# Side-chain swaps in a minibinder for TipAS

Our target was the TipAS antibiotic-recognition protein from Burkholderiaceae, possibly just one domain of it: MDSGAPPEGDEARALSMRWMTMLVRDTNGDPRLLAKLNLMHDNEPSMQTHIGISTQLRDYVSRAFSETKLPIYEKYLSPEQIRFMRANYGKRAMEWPQLMADVRDAIDAGVGPQTSRARELALRWLELFRSYAGDDPRTQAKFRHALQTEPELMAGTWADETLLAFIHEAMANVAQPL

We started from this 75-residue minibinder: SRRLSPEERRAVELGIRYGNLARVGLAIAYGTPQFEEVYELVDEMKRRLARARSLDEAEAIIDEFERRIYEVARR

The two are predicted to dock like this:
């Protein structure tokens, strides 16, 4: 990939969306396969060289992909909220695939959203979400509203409607923090 | 920022297709007996792509290996 282009540039954003859309399709939308791919990537550095996809390239694509979403969120968030998101969205990004895989496994196993397992998953989800959205419930509501209003925010992701509905219901059953 | 020509964009997209196919195919097979066979298919695809004389030929090679890799990896 041409290095030197900033990740917020038009071409970098477009290519990263193509990359992620193709990857979602190639993994059949299955976050468990995504998590396994990341595990293999981290465990087998020689394969990174063999295929020609380094950790540096993966990180660049991840940053450019995030820049496809930030301008959409700017319609809903204050400049301070966007600055916080931009500063933090990459810090825990690699934890999301395994969480989504665990949620999909729970759904497929018939785990109910009112169970202790669903509560554990919802708390992990909220922790990661807060890492870039902050702790203010009013700000978090803006993120949820944006997701309901802007279907492009889900493009190139492994979070489908079933997964999101499960997490939303599980979060509704989490008591307010004690 | 510099815009890519249509030919350059197609080349980049084919590169993305190659990388995702190789990584996903190997990830499916990772930890299974088929892993080495998929690895050899990825190697063969690389050698064929290195010899491709056009983007049409490169695409046909990737199309062929998409079928071959997934047939083995998903066994």
């Amino acid at each position: 990939m041409d290095s030197g282009a900033p990740p917020e540039g038009d071409e970098a954003r477009a290519l990263s969306m193509r990359w992620m859309t193709m990857l979602v399709r190639d993994t059949n939308g299955d976050p468990r396969l995504l998590a396994k791919l990341n595990l293999m990537h981290d465990n087998e550095p020689s394969m990174q060289t063999h295929i020609g996809i380094s950790t540096q390239l993966r990180d660049y694509v991840s940053r450019a992909f995030s820049e496809t979403k930030l301008p959409i969120y700017e319609k809903y968030l204050s400049p301070e909220q966007i600055r916080f998101m931009r500063a933090n969205y990459g810090k825990r990004a690699m934890e999301w695939p395994q969480l989504m895989a665990d949620v999909r496994d729970a759904i497929d196993a018939g785990v109910g959203p009112q169970t202790s397992r669903a509560r554990e998953l919802a708390l992990r989800w909220l922790e990661l979400f807060r890492s870039y959205a902050g702790d203010d419930p009013r700000t978090q509501a803006k993120f949820r509203h944006a997701l309901q209003t802007e279907p492009e925010l889900m493009a190139g992701t492994w979070a489908d409607e079933t997964l999101l509905a499960f997490i939303h219901e599980a979060m509704a059953n989490v008591a307010q923090p004690l | 920022s510099r815009r890519l020509s249509p030919e350059e964009r197609r080349a980049v997209e084919l590169g993305i297709r190659y990388g995702n196919l190789a990584r996903v195919g190997l990830a499916i097979a990772y930890g299974t007996p088929q892993f080495e066979e998929v690895y050899e298919l990825v190697d063969e695809m690389k050698r064929r792509l290195a010899r491709a004389r056009s983007l049409d030929e490169a695409e046909a090679i990737i199309d062929e290996f998409e079928r071959r890799i997934y047939e083995v990896a998903r066994r």

The site was mostly helical. The binder's first helix ran along the target's W19, M22, L37, M40 and I51, while its second met the target's H50. Every structure and binding verdict here was predicted; nothing was measured.

## L26N

We began with L26, in the binder's first helix, which rested against the target's M40, M47 and I51. Honestly, the L26N mutant looked like a wash in the prediction, so leucine stayed. Asparagine kept both methionines, lost I51 and hydrogen-bonded to the target's H50, perhaps an even trade.

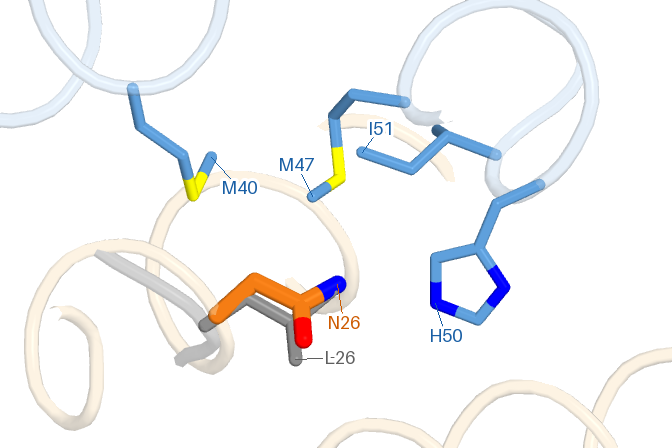
L26N near the target's M40, M47, H50 and I51, with the old side chain gray, the new one orange and target residues blue. In every panel, a dashed line is a polar contact in that particular model; the discussion ignores those that don't recur across predictions.

## G19I

The binder's G19, also in the first helix, only grazed the target's I51 and I53. Predicted affinity for G19I improved, making this the best design so far. Isoleucine nestled against the target's W19 and I53, and the binder's N20 gained a hydrogen bond to that tryptophan. The swap probably filled hydrophobic space that glycine had left empty.

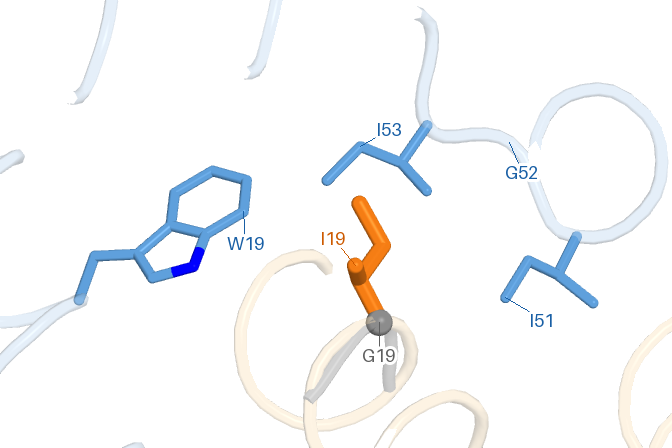
G19I with the target's W19, I51 and I53.

## R23M

One turn along, the binder's R23 lay against the target's L37 and I53, near the similarly charged R58. Against this target, R23M had no real predicted effect, and we kept arginine. Methionine held both contacts and added the target's H41, though the binder's L26 lost I51. Removing the charge was apparently not enough.

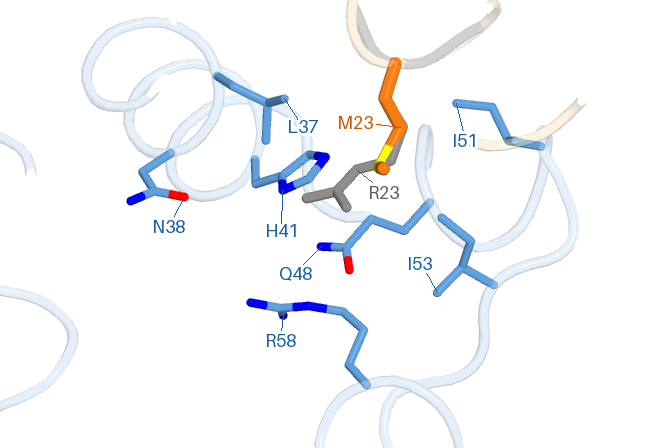
R23M with the target's L37, H41, I53 and R58.

## Y39W

In the binder's second helix, Y39 leaned on the target's M47 and H50. The Y39W mutant looked about even in the model and was set aside. Tryptophan kept both partners and added a backbone hydrogen bond with H50, suggesting that either aromatic ring could cover this patch.

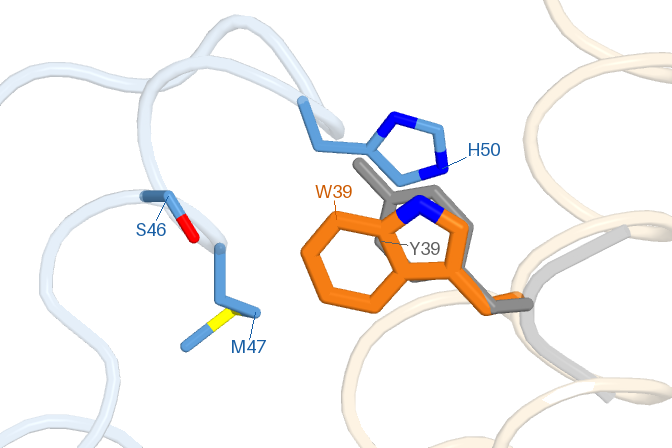
Y39W with the target's M47 and H50.

## A27Q

Late in the binder's first helix, A27 touched the target's L37 and hydrogen-bonded through the backbone to K36. Predicted affinity for A27Q fell far below the best design so far, so alanine stayed. The model could not place this binder reliably, leaving no contacts to interpret. Glutamine may simply have been too long.

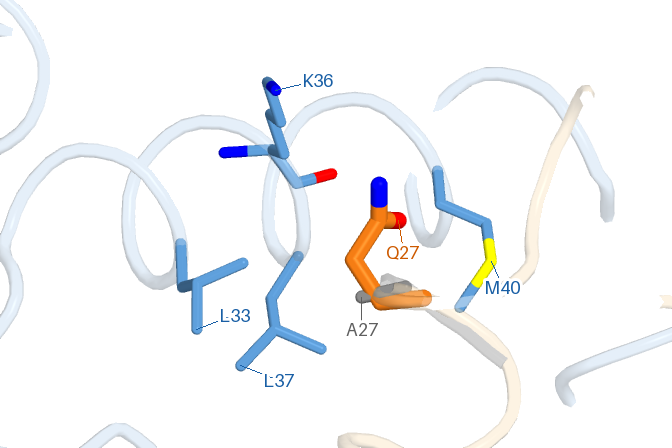
A27Q with the target's L33, K36, L37 and M40.

## L21F

The binder's L21, in the first helix, made no lasting contact with the target. L21F came out neutral in the prediction and was dropped. Phenylalanine just brushed the target's D26, while the binder's Y18 and A22 lost touch with the target's I51. The contacts did not explain why those losses cost so little.

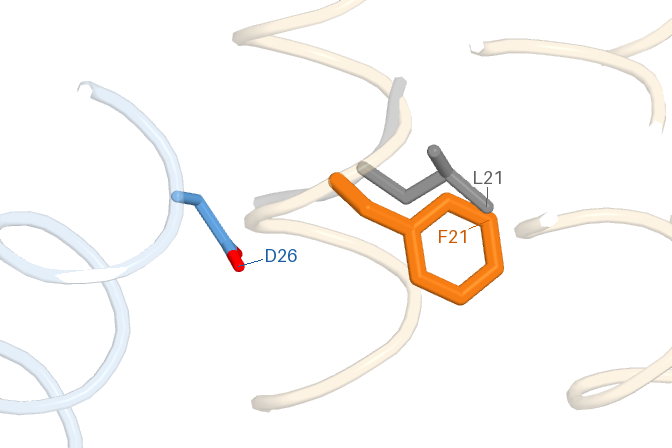
L21F with the target's D26.

## L26F

This step returned to the binder's L26, among the target's M40, M47 and I51. Honestly, the modelled L26F mutant looked like a step backward, and we left it behind. Phenylalanine met the same residues, so the contacts gave no explanation; perhaps a rigid ring fitted less comfortably.

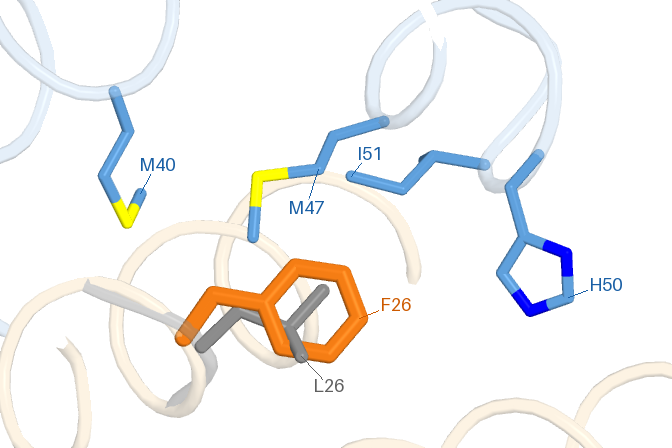
L26F with the target's M40, M47 and I51.

## L26Y

Next, tyrosine replaced that same leucine beside the target's M40, M47 and I51. Expected affinity for L26Y declined from the best design so far, and leucine remained. Tyrosine kept those contacts and hydrogen-bonded to the target's H50. Since the smaller asparagine had made such a bond without penalty, ring bulk was the likelier problem.

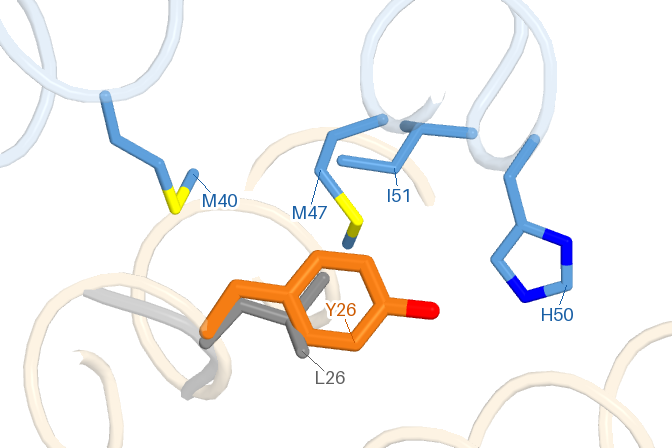
L26Y with the target's M40, M47, H50 and I51.

## A22L

The binder's A22, midway along the first helix, sat against the target's I51. A22L was predicted to be unfavorable and went no further. Leucine still reached I51, but the binder's Y18 lost both its contact with that residue and its hydrogen bond to the I51 backbone. The larger side chain may have crowded this junction.

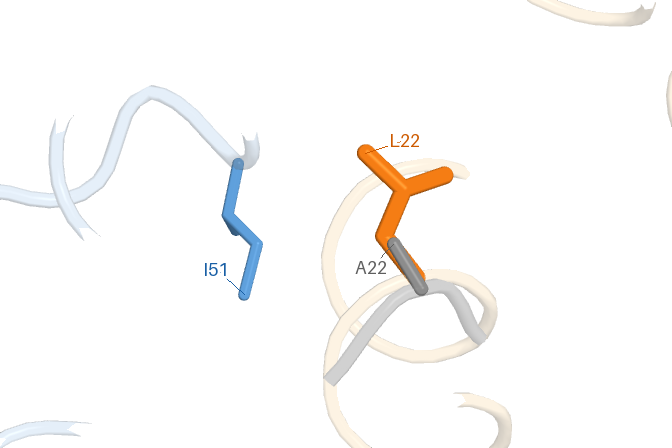
A22L with the target's I51.

## L4P

In the binder's opening loop, L4 skimmed the target's E11. The L4P mutant looked like a wash in the model, so leucine stayed. Proline settled more closely against E11, but a contact this peripheral probably mattered little.

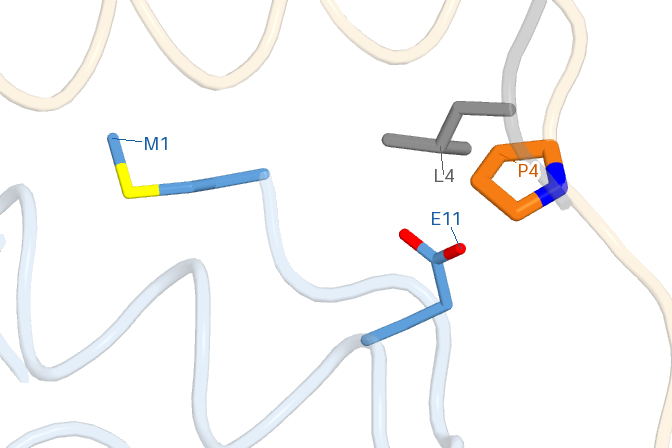
L4P with the target's M1 and E11.

## V42Q

The binder's V42, in the second helix, had no consistent partner on the target. Computed affinity for V42Q dropped below the best design so far, so we kept valine. Glutamine hydrogen-bonded to the target's H50, while the binder's Y18 let go of the target's I51. That may have been a poor exchange, although L21F had survived the same loss.

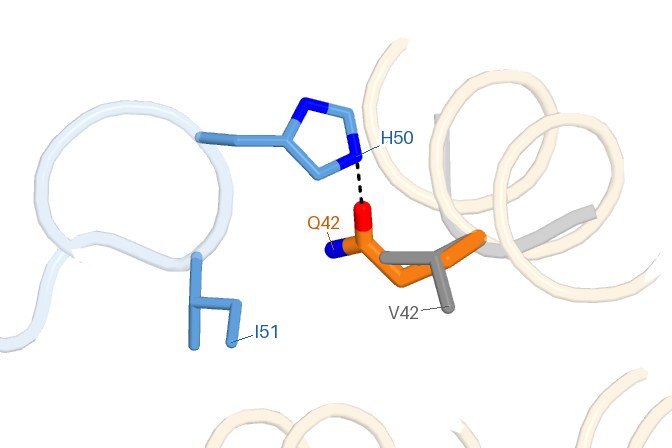
V42Q with the target's H50 and I51.

## A22I

We came back to the binder's A22, facing the target's I51. A22I was unfavorable in the prediction, and alanine remained. Isoleucine touched I51, but the binder's Y18 again lost its hold there. With both branched replacements behaving alike, room seemed limited.

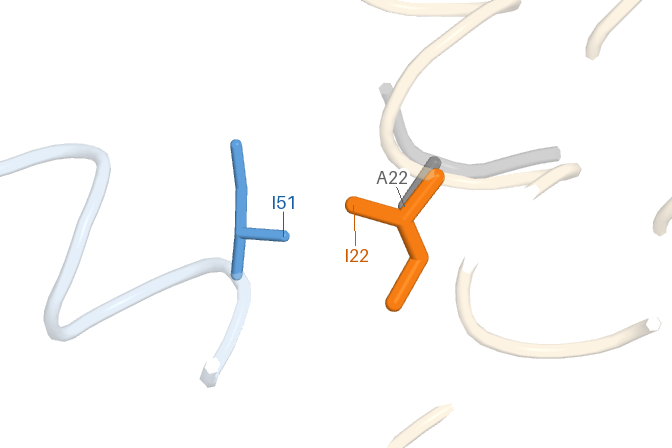
A22I with the target's I51.

## R23Q

This step revisited the binder's R23, against the target's L37 and I53 and near R58. Honestly, the R23Q mutant looked like an improvement in the prediction, and it joined G19I in the best design so far. Glutamine kept L37, gave up I53 and hydrogen-bonded to the target's H41. The binder's V12, V24 and A27 also picked up the target's M1, T27 and M40, respectively. Methionine had removed the charge without benefit, so the hydrogen bond, or the closer seating, probably made the difference.

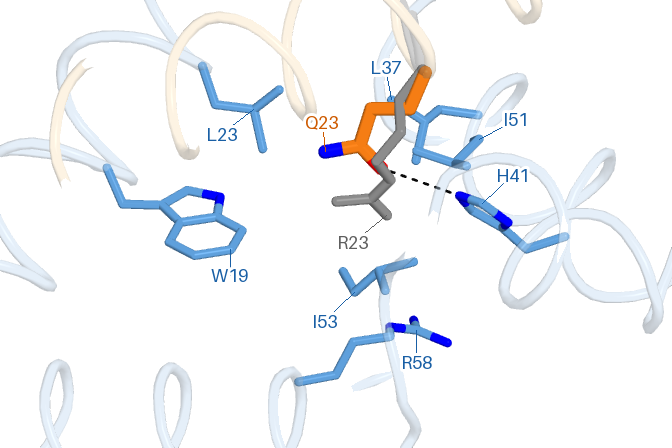
R23Q with the target's L37, H41, I53 and R58.

## I19F

The binder's newly installed I19 lay against the target's W19 and I53. Predicted affinity for I19F stayed level with the best design so far, and isoleucine was retained. Phenylalanine reached further, to the target's G52 and L57, but the binder's V12 lost the target's M1 and its L26 lost M47. Isoleucine apparently already filled the useful space.

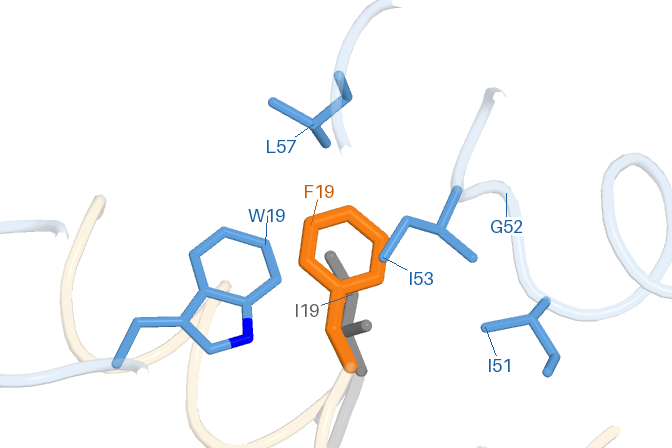
I19F with the target's W19, G52, I53 and L57.

## V12L

Early in the binder's first helix, V12 touched the target's M1 and L15. V12L had no appreciable predicted effect, so valine stayed. Leucine kept L15 and lost M1, suggesting that the target's very tip contributed little.

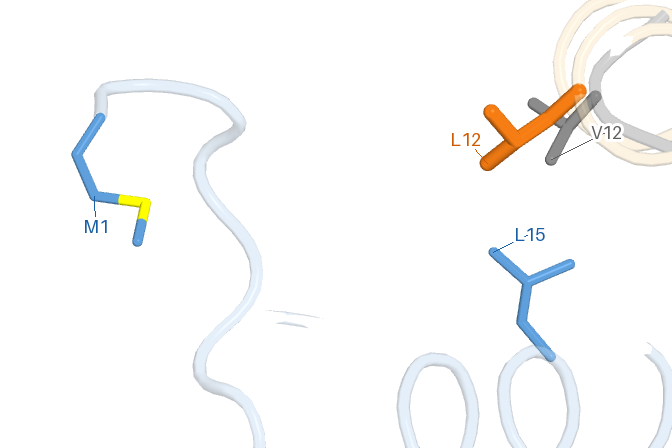
V12L with the target's M1 and L15.

## A27Y

The binder's A27 now touched the target's L37 and M40, with its backbone hydrogen bond to K36. The modelled A27Y mutant looked like a big step backward and was discarded. Tyrosine met the target's L33, K36 and L37, but the backbone bonds to K36 from both the binder's position 27 and its I28 disappeared. The ring probably wedged the helices apart.

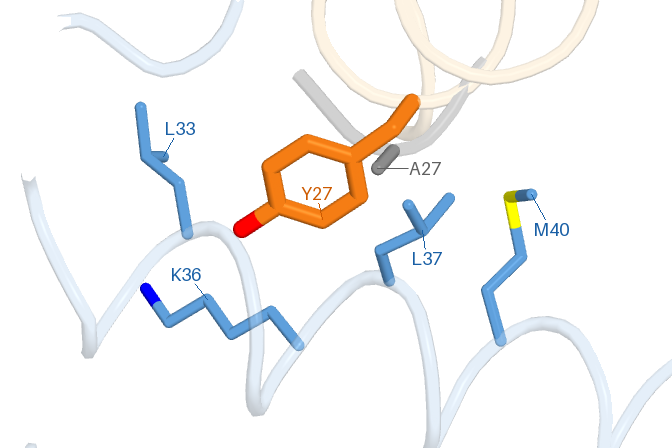
A27Y with the target's L33, K36, L37 and M40.

## A27F

Phenylalanine then replaced the same alanine, beside the target's K36, L37 and M40. Expected affinity for A27F fell far below the best design so far, and alanine stayed. No trustworthy bound arrangement emerged. Polar or not, every larger residue tried here had fared badly, pointing to a lack of space.

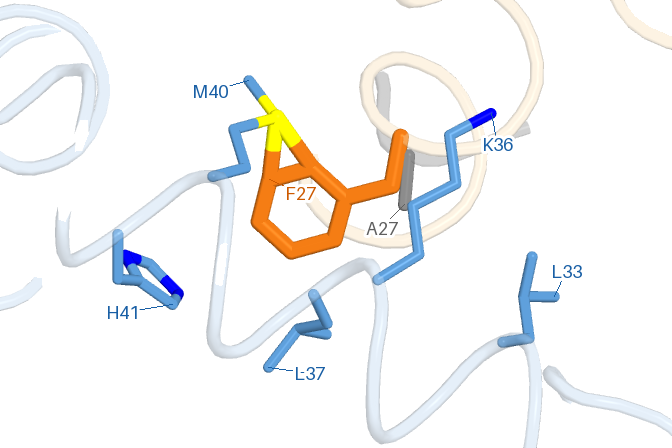
A27F with the target's K36, L37, M40 and H41.

## The final design: G19I/R23Q

The best design overall carried G19I/R23Q. It was predicted to bind far better than the start, with a confidently modelled interface.

Its sequence was: SRRLSPEERRAVELGIRYINLAQVGLAIAYGTPQFEEVYELVDEMKRRLARARSLDEAEAIIDEFERRIYEVARR

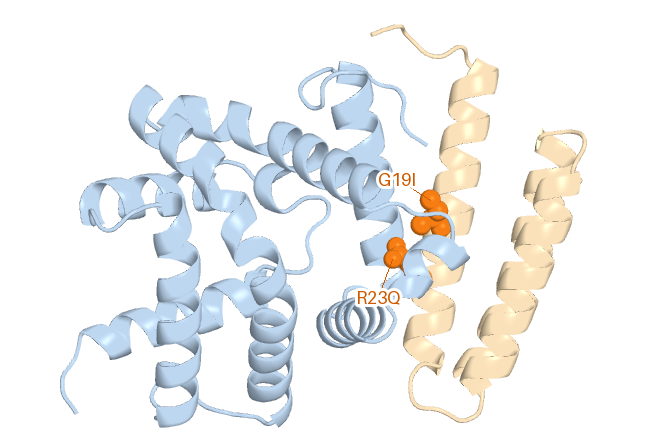
The final complex, with the target pale blue, the binder pale orange and the G19I/R23Q side chains as orange spheres.

## What this target wants

The predictions favored a first helix seated close against the target. At binder position 19, they preferred a hydrophobic side chain against the target's W19 and I53, with isoleucine sufficient. At 23, they favored glutamine, neutral and able to hydrogen-bond to the target's H41. Binder positions 22 and 27 did best as alanine, against the target's I51 and its K36–M40 stretch, respectively. Position 26 took leucine or asparagine beside the target's methionines, and 39 took tyrosine or tryptophan over its H50.

The binder's E13, I16, N20 and I28 also held the modelled interface, at the target's R18, M22, W19 and K36, respectively, but were never varied.

Above all, the predictions argued against bulk at binder position 27, and also against branched residues at 22, rings at 26 and glutamine at 42. Extra hydrogen bonds to the target's H50 never brought a predicted gain.